Shaping a minibinder against dephospho-CoA kinase

The starting design is a 63-residue, three-helix minibinder set against dephospho-CoA kinase from Fusobacterium nucleatum subsp. nucleatum. All structures and binding effects here are computed, not measured.

Target sequence: MSIMIIGLTGGIASGKSTVSKYLAEKGFKVYDADKIAKDISEKKSVQEEIISTFGNKILDKNGNIDRKKLKEIVFENKEKLEKLNGIIHPKVINFYKELKEKKTDKVIIFDVPLLFESGIDKFCDKILVVISDYEVQLNRIIERDKINRELAEKIIKSQLSNEERIKKADVVIENNSNLEDLFKKVERFCETI

Starting design: MSYFEKGKEIVREALEKRKRGEPVDSEYTLAHAASVMRKEAEKKGLPPPTPLEVFYAYLIYDN

Predicted complex (target, then binder):
Amino acid sequence: MSIMIIGLTGGIASGKSTVSKYLAEKGFKVYDADKIAKDISEKKSVQEEIISTFGNKILDKNGNIDRKKLKEIVFENKEKLEKLNGIIHPKVINFYKELKEKKTDKVIIFDVPLLFESGIDKFCDKILVVISDYEVQLNRIIERDKINRELAEKIIKSQLSNEERIKKADVVIENNSNLEDLFKKVERFCETI
Amino acid sequence: MSYFEKGKEIVREALEKRKRGEPVDSEYTLAHAASVMRKEAEKKGLPPPTPLEVFYAYLIYDN
Repeated sequence: MSIMIIGLTGGIASGKSTVSKYLAEKGFKVYDADKIAKDISEKKSVQEEIISTFGNKILDKNGNIDRKKLKEIVFENKEKLEKLNGIIHPKVINFYKELKEKKTDKVIIFDVPLLFESGIDKFCDKILVVISDYEVQLNRIIERDKINRELAEKIIKSQLSNEERIKKADVVIENNSNLEDLFKKVERFCETI
Repeated sequence: MSYFEKGKEIVREALEKRKRGEPVDSEYTLAHAASVMRKEAEKKGLPPPTPLEVFYAYLIYDN
């Protein structure tokens, strides 16, 4: 007996987080990648690896990691960002790999920022993508984040296009209207799983 | 000053919004920070970070 793992991703300002919260409220187990990565980074063995990599200069007087000092060091250059990534990312990947192997409940959700870029999509049985039309994304970002159109366009275009996301998706939910319409689409999706 | 000063500020501001109970779009925040850091790196002739690298560095802002 195998579980069904659904990878959930979406475009900027598409409402992916709203879909994620709704699925959790419906009783689905949602594994939030942000929380997973944070929990892994706080493990003693991971902290020891970080200390070994960056040295005693990142420690406070009690020998614990000083997050302010670590922040200053990892943002000094690309190589230090790569070192931090190389410590944490493989452990995050391994968490999702092991979760796929446990054969727990019937349906779980991997809510992952950068789902495709992280490689976590490879552990999913189905990919659910939440998208909004380009002009809808732009208008939401401009209004919400108070940035000009030129910057908003640059930010959106730095990510996968809707066409690229649709190509990689098994299921697409379009969010171009209101929350009531979005939730009706999510309910229809839930009926298929 | 750090190599990625403006990108760090974007992430810091998003974390402060979360502490105030305001919603934060992580996809937007990471893309915005990575875009700014890419421009900073290009001005200095240095390799830019990927969004995934920015994501993991994001974890160290949470005290």

The binder's first helix rests on target Phe75, its second runs past target Ile12, Lys16 and Ile155, and its third lies against target Ala37, Asn85 and His89. Each mutant is made from, and compared with, the best design so far.

1. What does tryptophan in place of Asn63, at the binder's tail, do? It gives a poorer predicted binder. Asparagine only grazes target Arg67, and with tryptophan the binder cannot be placed reliably. The bulky ring may be hard to accommodate.

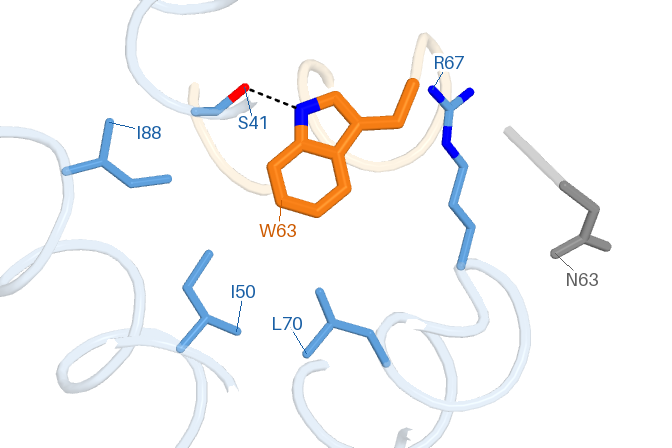
Tryptophan (orange) in place of Asn63 (gray), with the old binder overlaid on the new pose and target Ser41, Ile50 and Arg67 in blue. Each close-up shows one of several predicted models, with close polar atoms joined by dashes; the text goes by what most predictions agree on, which may be fewer bonds.

2. How does a mutant fare with tyrosine in place of Lys8 in the first helix and tryptophan in place of Tyr28 in the second? Predicted binding is about the same. Tyr8 adds target Lys71 to the Phe75 contact, while Trp28 keeps its neighbours and hydrogen-bonds to target Asp145. Hydrogen bonds lost elsewhere may offset these gains.

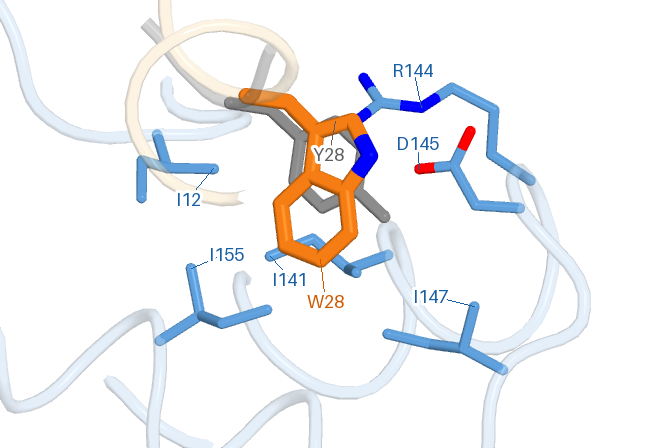
Tryptophan in place of Tyr28, among target Ile12, Ile141, Asp145 and Ile155.

3. What follows from histidine in place of Glu53, in the third helix? The modelled interface deteriorates sharply. Glutamate forms a salt bridge with target Lys78, which histidine cannot replace. That loss is a plausible cause, though the mutant has no dependable pose to inspect.

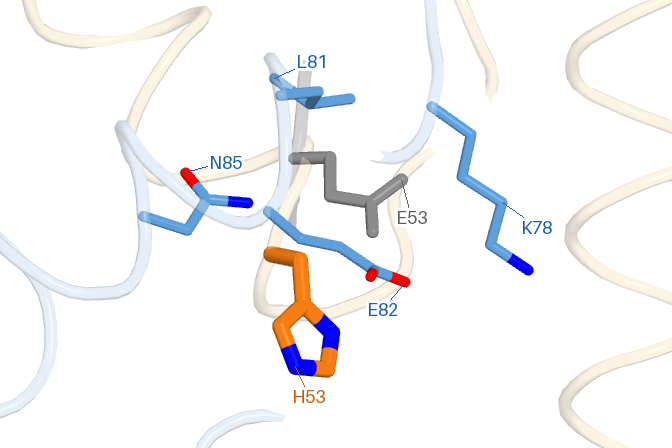
Histidine in place of Glu53, near target Lys78, Glu82 and Asn85.

4. And glutamate in place of Leu52, next door? This is predicted to destabilize the complex greatly, leaving the binder's placement uncertain. Leucine lies against target His89 and Ser118, where a charge may lose its surrounding water without adequate compensation.

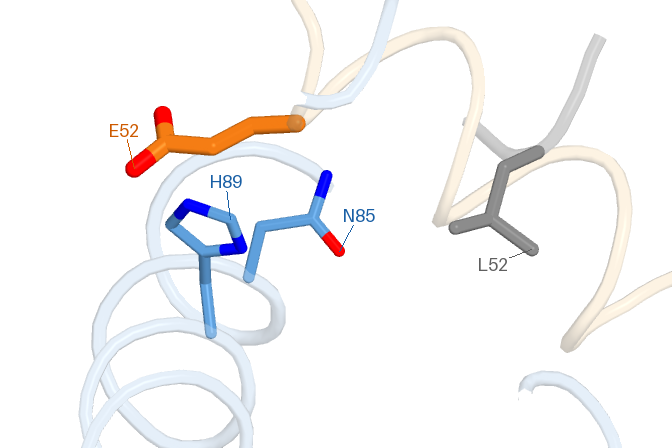
Glutamate in place of Leu52, with the old binder overlaid, near target Asn85 and His89.

5. What if the second helix takes glutamate in place of Tyr28 and phenylalanine in place of Ala31? The modelled interface holds about level. Glu28 forms a salt bridge with target Arg144, but gives up Ile141 and Ile147 and sits near the like-charged Asp145. Phe31 reaches beyond target Gln159 to Leu114 and Ser158, so gains and losses may cancel.

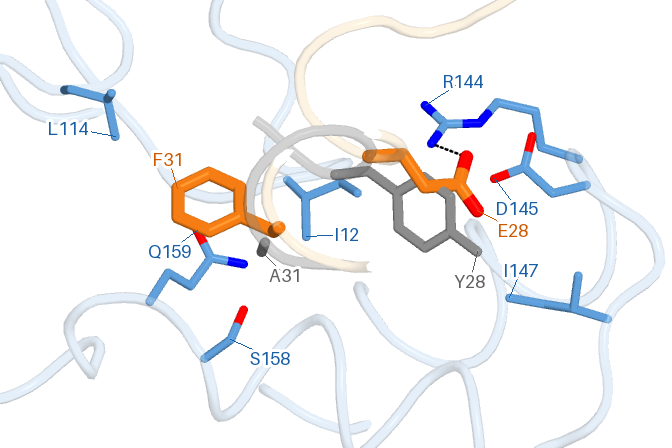
Glutamate in place of Tyr28 and phenylalanine in place of Ala31, with target Leu114, Arg144, Asp145 and Ser158.

6. Does glutamate in place of Ser35, further along that helix, matter? The mutant is a far better predicted binder and becomes the best design so far. Serine scarcely reaches target Lys154, whereas glutamate lies against both Lys154 and Ile155. Its length probably helps, and its charge may suit the lysine, although no salt bridge appears.

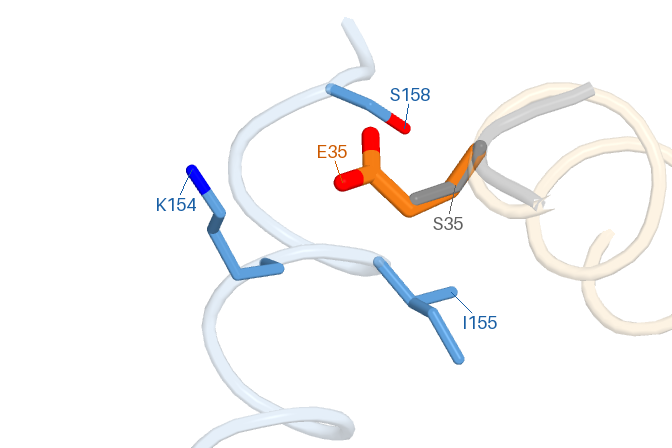
Glutamate in place of Ser35, beside target Lys154, Ile155 and Ser158.

7. What comes of asparagine in place of Tyr3 and tryptophan in place of Tyr61, at opposite ends of the binder? Predicted binding hardly changes. The pose shifts, and position 3 trades target Glu76 and Asn77 for Leu151, while tryptophan, like tyrosine, only brushes target Lys71. New first-helix contacts may balance the lost salt bridge between binder Asp25 and target Arg144.

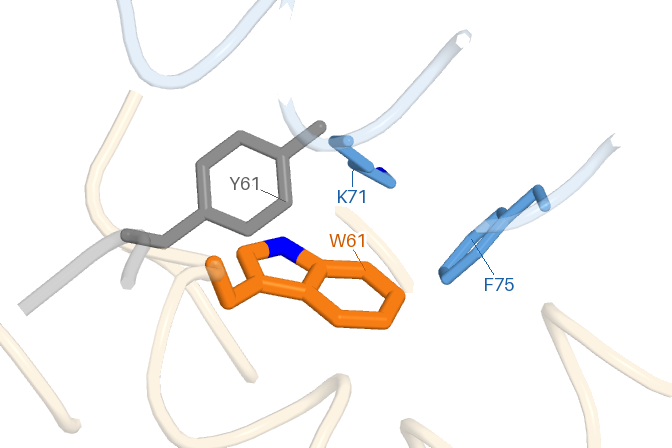
Tryptophan in place of Tyr61, near target Lys71 and Phe75.

8. How about lysine in place of Ser26, at the start of the second helix? The complex is predicted to be about as stable as before. A hydrogen bond to target Asp34 becomes a salt bridge, while binder Glu35 loses touch with target Lys154. Pairing charges does not guarantee a net gain.

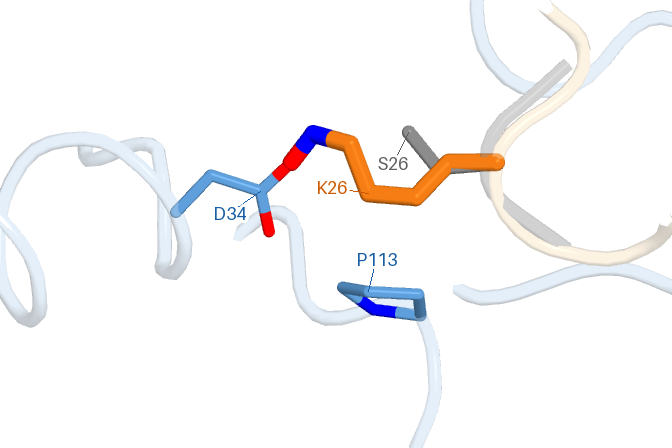
Lysine in place of Ser26, beside target Asp34 and Pro113.

9. What happens with glutamine in place of Glu27, isoleucine in place of Tyr56 and tryptophan in place of Asn63? The result is a far poorer predicted binder, with no trustworthy pose. Beforehand, Glu27 pairs with target Lys16, Tyr56 nestles against target Ile88 and Val92 and hydrogen-bonds to His89, and Asn63 touches target Arg67. Trp63 is already unfavorable alone in the starting design, and the effects of the other substitutions cannot be separated.

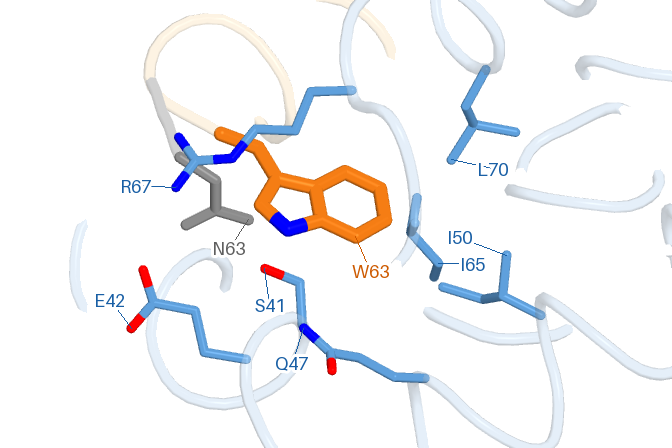
Tryptophan in place of Asn63, near target Ser41, Ile50, Arg67 and Leu70.

10. How does the first helix take tyrosine in place of Phe4 and leucine in place of Lys8? The modelled interface improves, and both substitutions are carried forward with Glu35. Each position still touches target Phe75, although position 4 lets go of Asn77 and Leu81. Leucine may suit that nonpolar ring better than lysine does, but the contacts do not clearly explain the gain.

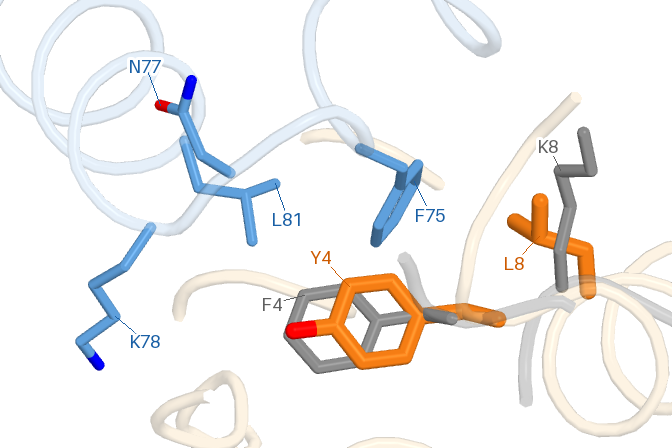
Tyrosine in place of Phe4 and leucine in place of Lys8, near target Phe75, Asn77 and Leu81.

11. What is the effect of isoleucine in place of Arg18 in the first helix and tryptophan in place of Tyr56 in the third? Together they are predicted to destabilize the complex. Isoleucine forfeits a salt bridge with target Asp34, while tryptophan leaves target Ala37 and hydrogen-bonds to Asn85 instead of His89. Either change could be responsible.

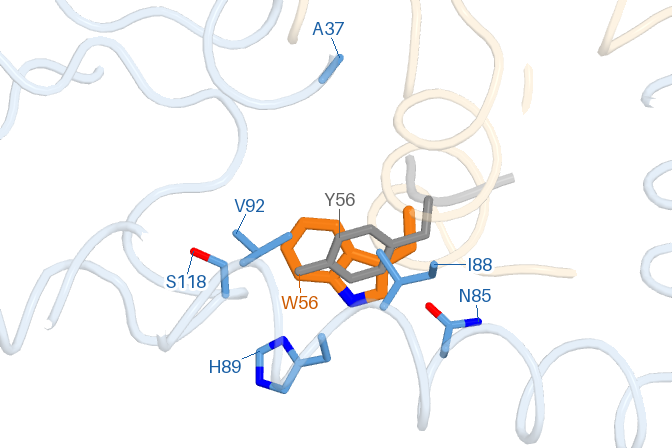
Tryptophan in place of Tyr56, among target Asn85, Ile88, His89 and Val92.

12. Where do isoleucine in place of Ser26 and phenylalanine in place of Glu53 lead? The modelled interface deteriorates. Position 26 stays against target Pro113. Phe53 touches target Lys78, Leu81 and Glu82 but cannot form the salt bridge. As with histidine, the missing negative charge is a likely cause, though it is not isolated here.

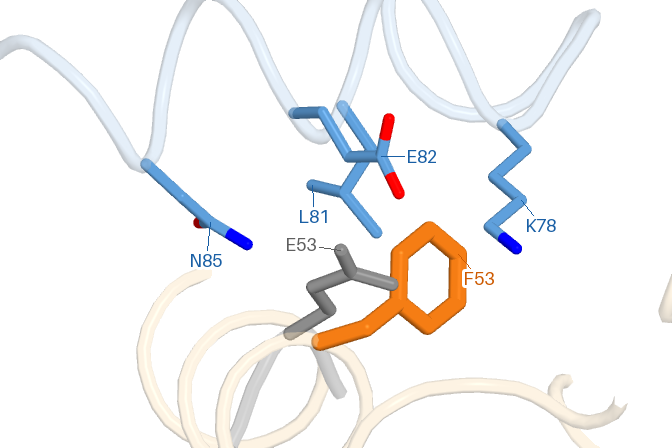
Phenylalanine in place of Glu53, beside target Lys78, Leu81 and Glu82.

13. What about a substitution in each helix: lysine in place of Arg18, methionine in place of Ser26 and leucine in place of Tyr61? They are predicted to stabilize the complex, and all are kept. Lys18 pairs with target Asp32 as well as Asp34, and Met26 adds Asp34 to its Pro113 contact. Where Tyr61 offers a backbone hydrogen bond to target Arg67, leucine settles against target Leu70, Lys71 and Phe75. Fuller charge pairing and nonpolar packing may both contribute.

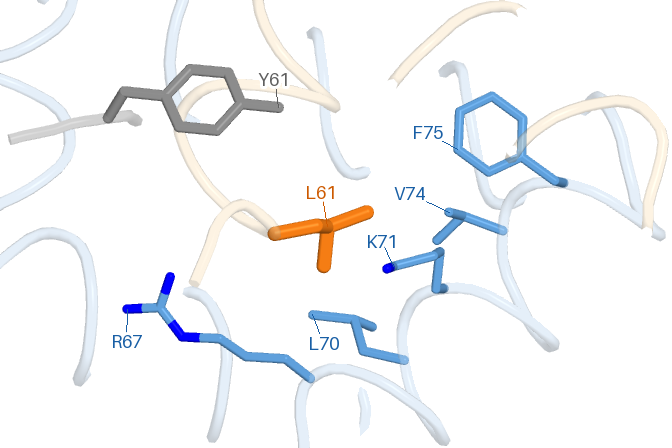
Leucine in place of Tyr61, with the old binder overlaid, near target Arg67, Leu70, Lys71 and Phe75.

14. Do methionine in place of Tyr28 and glutamate in place of Pro47, a loop residue, make a difference? Predicted binding stays much the same, so neither is kept. Methionine retains tyrosine's target neighbours except Ile147, suggesting that a flexible nonpolar chain can serve here. Glu47 touches target Lys78 as proline does, without forming a salt bridge.

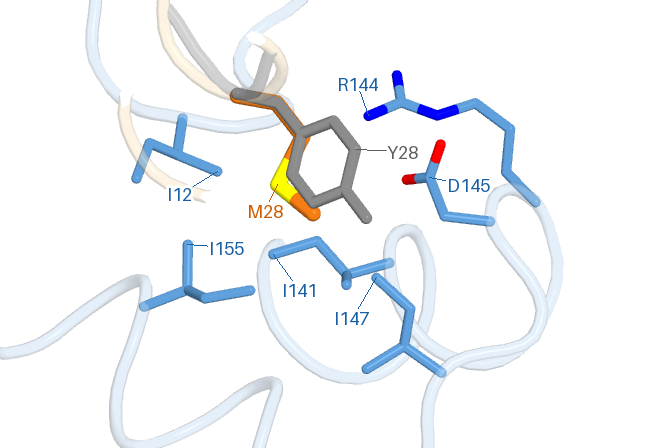
Methionine in place of Tyr28, among target Ile12, Ile141, Ile147 and Ile155.

The best design overall is mutant 13, carrying Tyr4, Leu8, Lys18, Met26, Glu35 and Leu61. It is a far better predicted binder than the start, with a confidently modelled interface.

Final design: MSYYEKGLEIVREALEKKKRGEPVDMEYTLAHAAEVMRKEAEKKGLPPPTPLEVFYAYLILDN

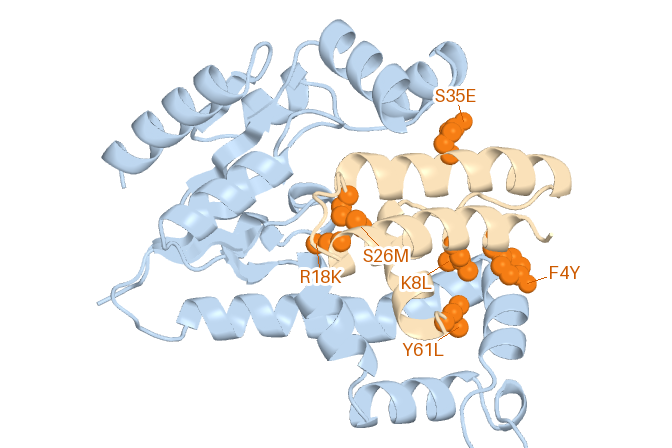
The final complex, with the target pale blue, the binder pale orange and side chains that differ from the start as orange spheres.

The predictions favor glutamate at binder position 35, beside target Lys154 and Ile155, the only gain traced to a single substitution. They also favor uncharged side chains around target Phe75 (binder Tyr4, Leu8 and Leu61), a positive residue at 18 facing target Asp32 and Asp34, and methionine at 26, though these are supported only in combination.

The third helix appears to need a nonpolar residue such as leucine at 52 and a negative charge at 53 for target Lys78. Binder Glu27 and Tyr56 seem worth keeping on less direct evidence, while position 28 looks tolerant. The models weigh against glutamate at 52, histidine or phenylalanine at 53, and tryptophan at 63.